Shaping a nanobody against a carboxymuconolactone decarboxylase family protein

A surface that mixes charged side chains with greasy ones poses a chemical problem. Covering the nonpolar parts is favorable, but any charge covered along with them gives up water and needs compensation. The site considered here, on a carboxymuconolactone decarboxylase family protein from Bacteroidota, is such a surface: mostly helical, with lysine, arginine and glutamate lying among phenylalanine, methionine and glycine. The binder is a nanobody of 121 residues, whose framework carries the loops CDR1, CDR2 and CDR3.

Target sequence: MKDKPPKRFQQFTEKYPEIAKAYFELGEAVHKAGPLDDRTRALVKIAISGASRQEGGFHAHVRKARMLGISKEEIQHVVLLSLPTLGFPTMMMLLSWVDDVFDKD

Starting nanobody: DVQLVESGGGLVQAGGSLRLSCAASGFTLIYDWMYWGRQAPGKGREWVSVIEPLTSDTAYASSVKGRFTISRDNAKNTLYLQMNNLKPEDTALYYCAREDWFGRRDSLLYWGQGTQVTVSS

The predicted pose of the binder on its target:
């Protein structure tokens, strides 16, 4: 039971299909809007999901970056860059989330 | 309940192609991280490809880049893996997996039983 997807999310997309559709289209438009290559987008999305404290999203972006051939050292540097802005406890948490992917995948 | 059912595996000669399908129920797959993974006999599991929720952004393991293409069909709530120019090294049990937006630290991705792909030389 604990591993089932959140019913609230499914109920939201079913109850508000126009909002769900618009949200999907926004995501695609944002993805295509600029010139950043795959590697740059992957690194930026690690930083964004980390700053937003989205552990699942952060893990998935790290996994994706790894598939793109981005090294653990490069990903750790993205996290280190957050220190002056996000603070030491948050930056250390993010380093542990990088380790989650590289040590357990 | 969440279910993932893989199909489309089989025996194919080197250089051939297969398309794997992963039929999803109990969730809407475009809103989740979706993966293909594989496990060759006597080896650990390997992530093969990923598609990001809400976008077309994808990534591939270096061993399959340029040969495999991940995609999805929203109307059928189905994930695909198009595998071209198959090699004997691609022989493995292939499985799809999902991770929701909120993903838990100990969340095993939900998995299907897998579909066997065997590439003969």
């Amino acid at each position: 039971m604990k591993d089932k997807p959140p019913k609230r999310f499914q109920q939201f997309t079913e109850k508000y299909p126009e909002i769900a559709k618009a949200y999907f289209e926004l995501g695609e438009a944002v993805h295509k809007a600029g010139p950043l290559d795959d590697r740059t987008r992957a690194l930026v999305k690690i930083a964004i999901s980390g700053a937003s404290r989205q552990e699942g999203g952060f893990h998935a972006h790290v996994r994706k970056a790894r598939m793109l051939g981005i090294s653990k050292e490069e990903i750790q540097h993205v996290v280190l860059l957050s220190l002056p802005t996000l603070g030491f406890p948050t930056m250390m948490m993010l380093l542990s989330w990088v380790d989650d992917v590289f040590d357990k995948d | 309940d969440v279910q993932l059912v893989e199909s489309g595996g089989g025996l194919v000669q080197a250089g051939g192609s297969l398309r794997l399908s992963c039929a999803a129920s109990g969730f809407t797959l475009i809103y989740d991280w979706m993966y293909w993974g594989r496990q060759a006999p006597g080896k650990g599991r390997e992530w093969v490809s990923v598609i990001e929720p809400l976008t077309s952004d994808t990534a591939y393991a270096s061993s399959v880049k340029g040969r495999f293409t991940i995609s999805r069909d929203n109307a059928k709530n189905t994930l695909y893996l198009q595998m071209n120019n198959l090699k004997p090294e691609d022989t493995a049990l292939y499985y799809c997996a999902r991770e929701d937006w909120f993903g838990r630290r100990d969340s095993l991705l939900y998995w299907g039983q897998g579909t066997q792909v065997t590439v003969s030389s």

Every structure and every verdict on binding below comes from computation, and none from measurement. Residues are numbered sequentially along each chain, without an antibody numbering scheme. Swaps are always in the binder, and each mutant is compared with the current lead, which is at first the starting nanobody.

1. Here L54->G/D106->P is examined. In CDR2, L54 rests against target Y23 and F24 and shares a backbone hydrogen bond with target E28, while D106 in CDR3 has no lasting partner. Predicted binding is enhanced, and this mutant becomes the current lead. G54 only grazes target F24 and E28, and P106 grazes target E55. Binder E52 and E99 gain packing on target K64 and A60 respectively, while binder I30 leaves target F24. Glycine's flexibility or proline's rigidity may help the loops settle, but their effects cannot be separated.

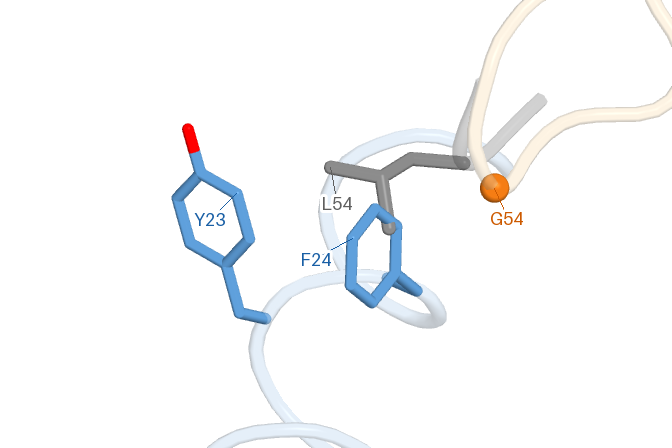
L54->G is shown with target Y23 and F24, with the old side chain gray, the new one orange and target residues blue, as in all close-ups. Here and below, any dashes link polar atoms that lie close in one sampled model; the description keeps to bonds found in a majority of the models.

2. L109->V shortens a CDR3 side chain that lightly brushes target R63. The change does not appreciably alter predicted affinity, so the current lead stays. V109 has no persistent target contact, and binder W101 picks up target F24. The light touch of leucine seems to be worth little.

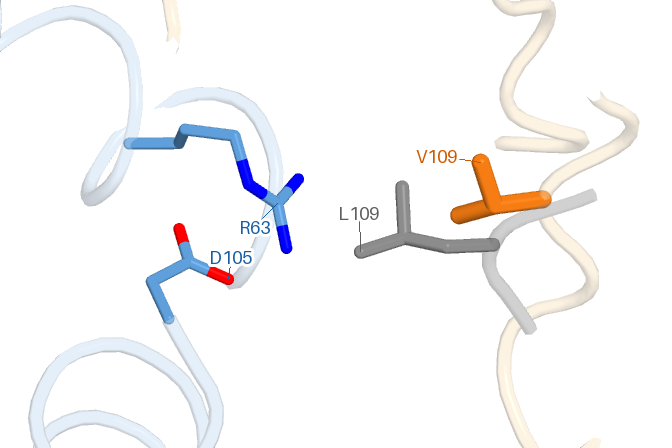
L109->V is shown with target R63 and D105.

3. V50->E puts an acid in CDR2, where valine lies against target K64 and M67. If I had to sum up the prediction, it'd be far worse, and the swap is dropped. No reliable bound arrangement emerges. A nearby lysine might seem to invite glutamate, but valine probably meets the hydrocarbon stem of that lysine, and burying a carboxylate there beside methionine would be costly.

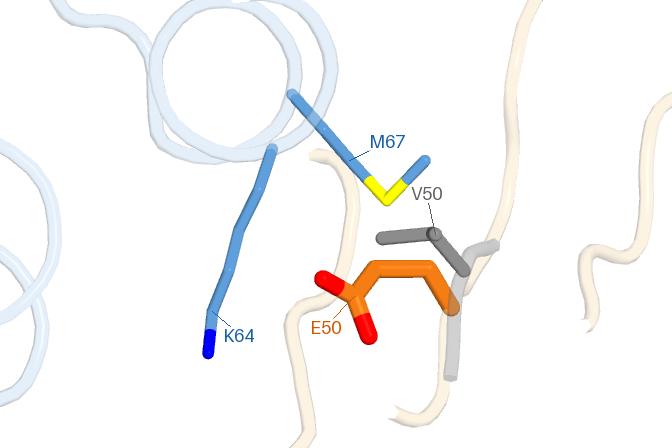
V50->E is shown with target K64 and M67.

4. Here E52->R/S107->Y is examined. E52 in CDR2 forms salt bridges with target K45 and K64, and S107 in CDR3 sits against target H59. Predicted binding is greatly diminished, and the current lead stands. The mutant cannot be placed on the target with confidence. Reversing a charge that faces lysines is the likely trouble, though the bulky tyrosine may contribute.

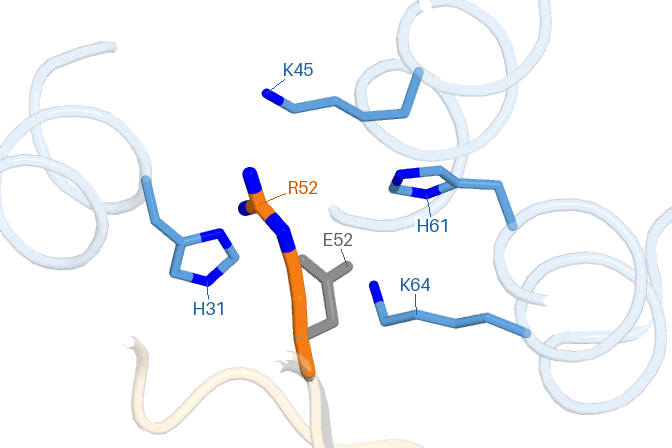
E52->R is shown with target H31, K45, H61 and K64.

5. P106->K replaces the CDR3 proline that grazes target E55. The change leaves predicted affinity about where it is and is not carried forward. K106 lies against target E55 without forming a salt bridge, a reminder that neighboring opposite charges need not pair.

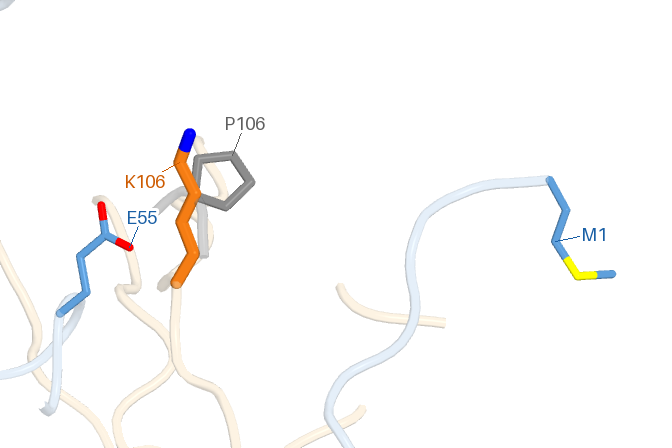
P106->K is shown with target M1 and E55.

6. T55->Q/D57->Y enlarges two CDR2 residues. T55 lies on target G27 and E28, while D57 hydrogen-bonds to target H31 and forms salt bridges with target R41, K45 and K64. In brief, the prediction is far worse, and neither swap is kept. There is no trustworthy complex to inspect. Tyrosine may crowd the basic cluster, or glutamine may be too long for threonine's place against the helix.

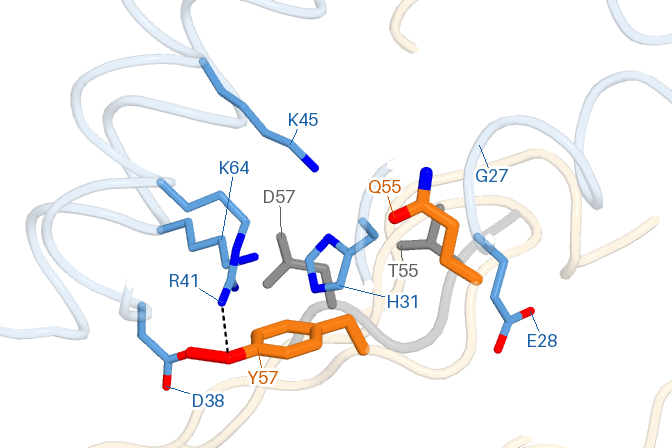
T55->Q/D57->Y is shown with target G27, E28, H31, D38, R41, K45 and K64.

7. Here P53->L is examined, at a CDR2 proline that just reaches target F24. Modelled binding is sharply diminished, so proline stays. Leucine reaches target F24 no better. Binder Y31 loses target F24, binder E52 loses its packing on target K64, and binder S56 trades its backbone hydrogen bond to target E28 for packing. New contacts from binder T55 and R72 do not compensate. Proline probably matters by holding the loop in shape for its neighbors.

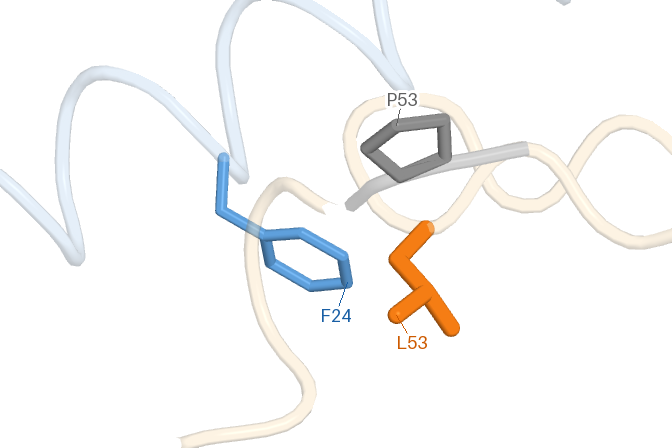
P53->L is shown with target F24.

8. S56->G/A59->L alters CDR2, where S56 hydrogen-bonds to target E28 through both backbone and side chain, and A59 fits against target K64 and L68. The change greatly decreases predicted affinity and is set aside. The binder's placement is now uncertain. Losing the hydroxyl, loosening the loop or forcing leucine into an alanine-sized space could each be responsible.

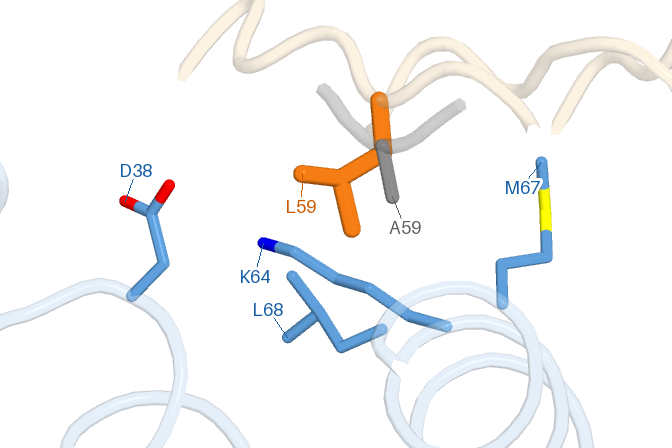
A59->L is shown with target D38, K64, M67 and L68.

9. E99->N/W101->E moves a negative charge along CDR3. E99 touches target A60 and forms a salt bridge with target R63, while W101 skims target F9 and G57. In a word, the prediction is worse, and the current lead is unchanged. N99 holds target R63 by a hydrogen bond only, and E101 hardly meets target G56 and G57. The lost ion pair is a plausible cause, as is a new acid without a partner.

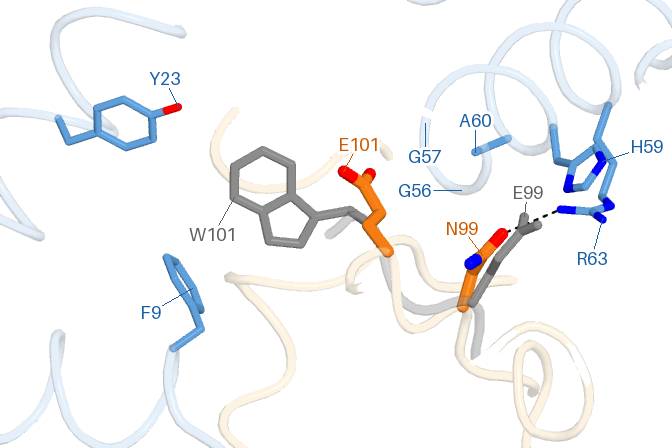
E99->N/W101->E is shown with target F9, Y23, G56, G57, H59, A60 and R63.

10. Here Y31->V/V50->P is examined. Y31 in CDR1 spreads across target F9, T13, A20 and F24, and V50 in CDR2 meets target K64 and M67. Predicted binding is diminished, and the pair is dropped. P50 keeps valine's partners, but V31 has no stable contact. Binder Y35, E52 and E99 each lose some packing, although new contacts appear, including binder T28 on target T13. Removing the aromatic ring from a largely nonpolar patch is the likelier cause, but proline could also strain the backbone.

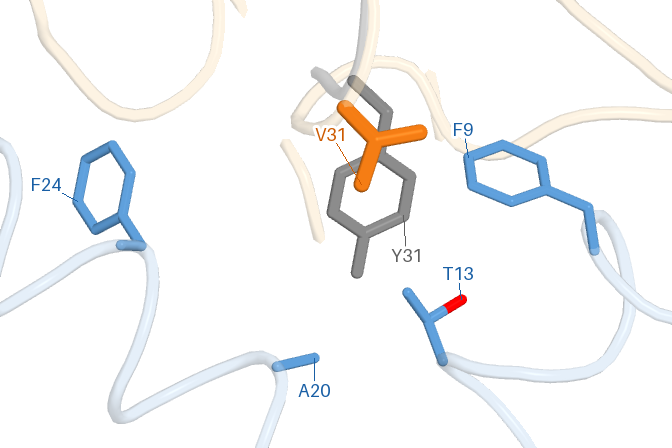
Y31->V is shown with target F9, T13, A20 and F24.

11. G103->L/L108->K changes CDR3, where G103 is in faint contact with target G56 and L108 has no regular partner. The change increases predicted affinity, and both swaps enter the current lead. Neither new residue holds on to the target, though binder S107 gains packing on target G56. The contacts do not really explain the gain or show which swap supplies it.

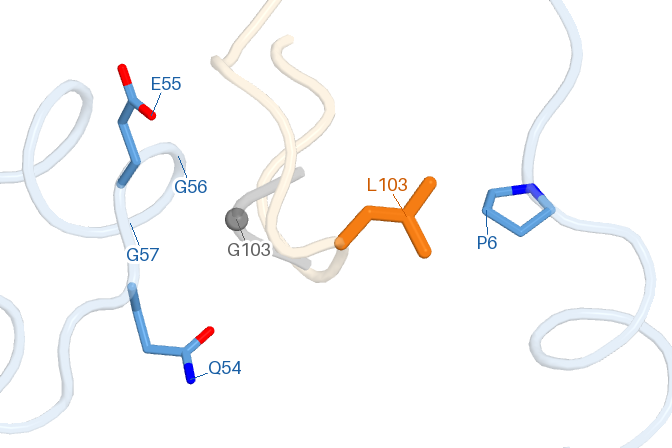
G103->L is shown with target P6, Q54, E55, G56 and G57.

12. V50->G/L109->I removes the CDR2 side chain lying on target K64 and M67 and reshapes the CDR3 residue that brushes target R63. If I had to sum up the prediction in a word, it'd be neutral, so the current lead stays. G50 scarcely reaches target M67, I109 still brushes target R63, and binder P53 settles on target F24. Position 50 appears to tolerate lost packing much better than an added negative charge.

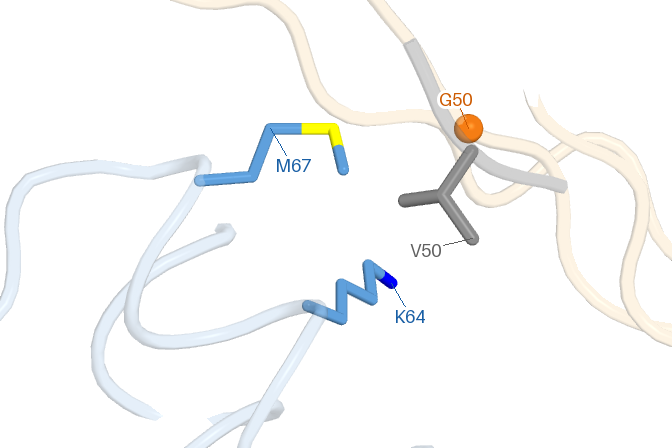
V50->G is shown with target K64 and M67.

13. Here S56->T/W101->H is examined. S56 in CDR2 hydrogen-bonds to target E28, and W101 in CDR3 now lies over target G56 and G57. Predicted binding is essentially unaffected, and neither swap is adopted. T56 preserves the hydrogen bonds and adds packing on target E28. H101 has no consistent contact, while binder L103 reaches target Q54 and binder R105 pairs its backbone with that of target G56. Either both swaps are mild or their effects cancel.

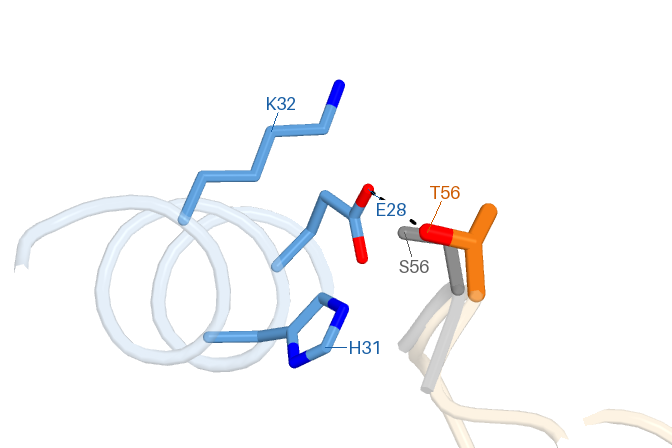
S56->T is shown with target E28, H31 and K32.

14. D32->Y replaces a CDR1 aspartate that makes no sustained contact with the target. The change increases predicted affinity and joins the current lead. Y32 lies against target F9. Binder V2 and R98 gain target P5, and binder P53 gains target F24, while binder W101 leaves target G56. This swap earns the credit alone, probably because an idle charge becomes a ring that can cover a nonpolar neighbor.

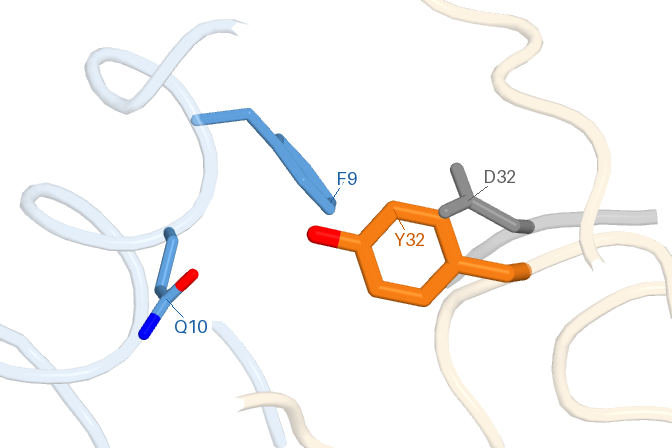
D32->Y is shown with target F9 and Q10.

15. D57->S/L103->G shrinks one residue each in CDR2 and CDR3. D57 hydrogen-bonds to target H31 and pairs with target R41, K45 and K64, but also lies near the like charge of target D38. L103 only skims target P6 and G56. In a word, the prediction is better, and this mutant becomes the current lead. S57 rests on target H31 and hydrogen-bonds to target K64, while the restored G103 forms backbone hydrogen bonds with target E55 and G56. Serine may avoid repulsion and the cost of dehydrating a charge, and glycine may let the backbones approach. Either could outweigh the lost salt bridges.

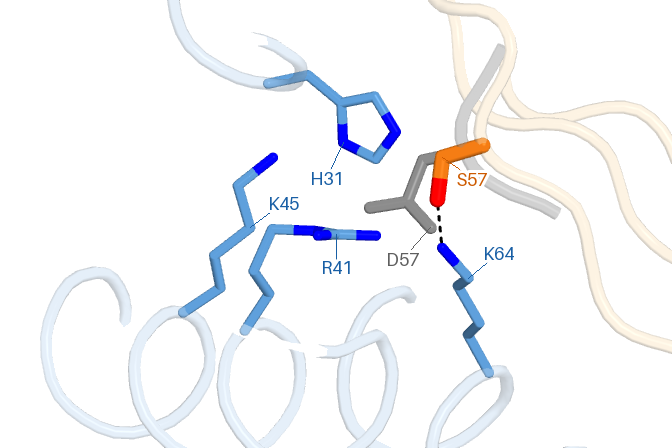
D57->S is shown with target H31, R41, K45 and K64.

16. Here G103->Y is examined, at the CDR3 glycine whose backbone pairs with target E55 and G56. Predicted binding is diminished, so glycine stays. Y103 lies against target P6, R8 and F9 and hydrogen-bonds to the backbone of target R8 and F9. However, glycine's backbone pairing is gone, and binder W101 loses target F9. The new contacts are apparently worth less than those they displace.

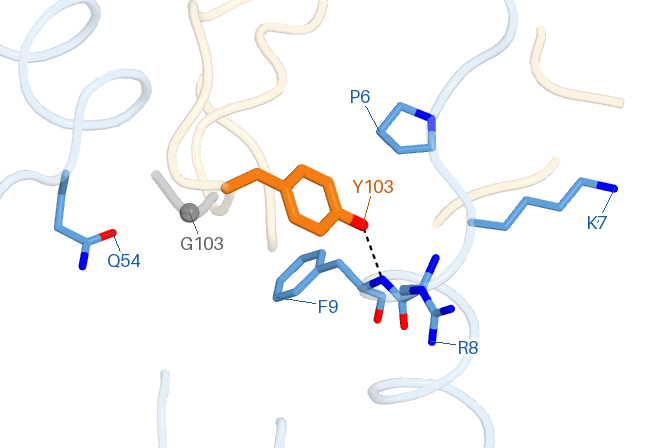
G103->Y is shown with target P6, K7, R8, F9 and Q54.

17. W101->A/G103->F shifts aromatic bulk along CDR3. W101 touches target F9 and F24 and shares a backbone hydrogen bond with target G57, while G103 pairs with target E55 and G56. The change decreases predicted affinity and is not kept. A101 retains the bond to target G57 and touches target G56, but leaves the phenylalanines. F103 meets target R8 and F9 without the backbone pairing. The resemblance to tyrosine suggests a cost at position 103, though losing tryptophan may add to it.

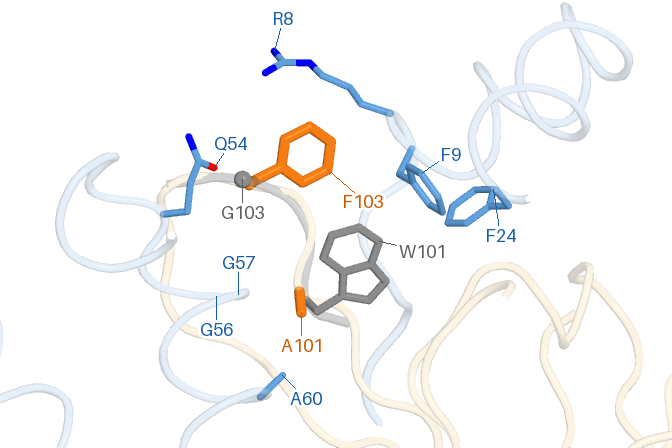
W101->A/G103->F is shown with target R8, F9, F24, Q54, G56, G57 and A60.

18. S57->D/P106->R adds charges where S57 in CDR2 meets target H31 and K64, and P106 in CDR3 rests on target E55. Summed up in a word, the prediction is worse, and the current lead stands. D57 regains its salt bridges along with its closeness to target D38. R106 contacts target E55 and H59 and pairs with target D100, but sits near the positive target K104. Binder G103 loses its backbone bonds, and binder R104 loses its hydrogen bond to target S52. The added ion pairs seem not to repay the repulsion and the disturbed loop, though neither swap is tested alone.

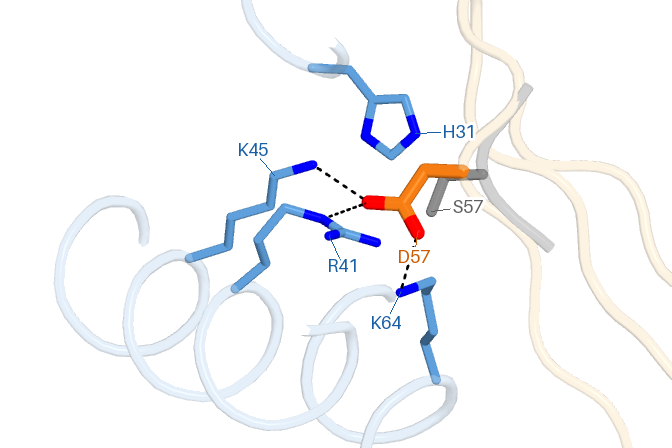
S57->D is shown with target H31, R41, K45 and K64.

The best design overall is mutant 15, which differs from the start by D32->Y/L54->G/D57->S/D106->P/L108->K. It is predicted to bind far better than the starting nanobody, and its interface is modelled with confidence.

Final sequence: DVQLVESGGGLVQAGGSLRLSCAASGFTLIYYWMYWGRQAPGKGREWVSVIEPGTSSTAYASSVKGRFTISRDNAKNTLYLQMNNLKPEDTALYYCAREDWFGRRPSKLYWGQGTQVTVSS

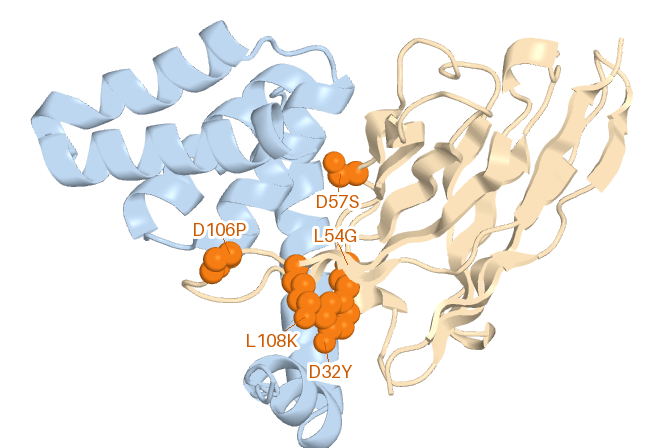
The whole final complex is shown with the target pale blue, the binder pale orange and the side chains that differ from the start as orange spheres.

What does this target want from a binder? Over the nonpolar patch around target F9 and F24, the predictions favor aromatic side chains, supplied by binder Y31, Y32, W101 and F102. On the helix bearing target A60, R63, K64 and M67, binder W33, Y35 and W47 provide broad packing, with the small nonpolar V50 and A59 beside them. Acids are favored at binder E52, facing target K45 and K64, and at binder E99, facing target R63, although that evidence comes from paired swaps.

Elsewhere the predictions favor small residues and suitable loop geometry. In CDR2 this means proline at 53, serine or threonine at 56 for target E28, and serine at 57, where the target presents mixed charges. In CDR3, glycine at 103 alongside that S57 allows backbone pairing with target E55 and G56, and binder S107 hydrogen-bonds to target H59. Binder G54, P106 and K108 belong to favored pairs, with their separate worth unknown.

The predictions argue against glutamate at binder position 50, leucine at 53 and an aromatic ring at 103. Less certainly, they disfavor a positive charge at 52 and bulk at 57 or 59. An added salt bridge or a larger contact patch has to be weighed against the like charges nearby and the backbone hydrogen bonds it may displace.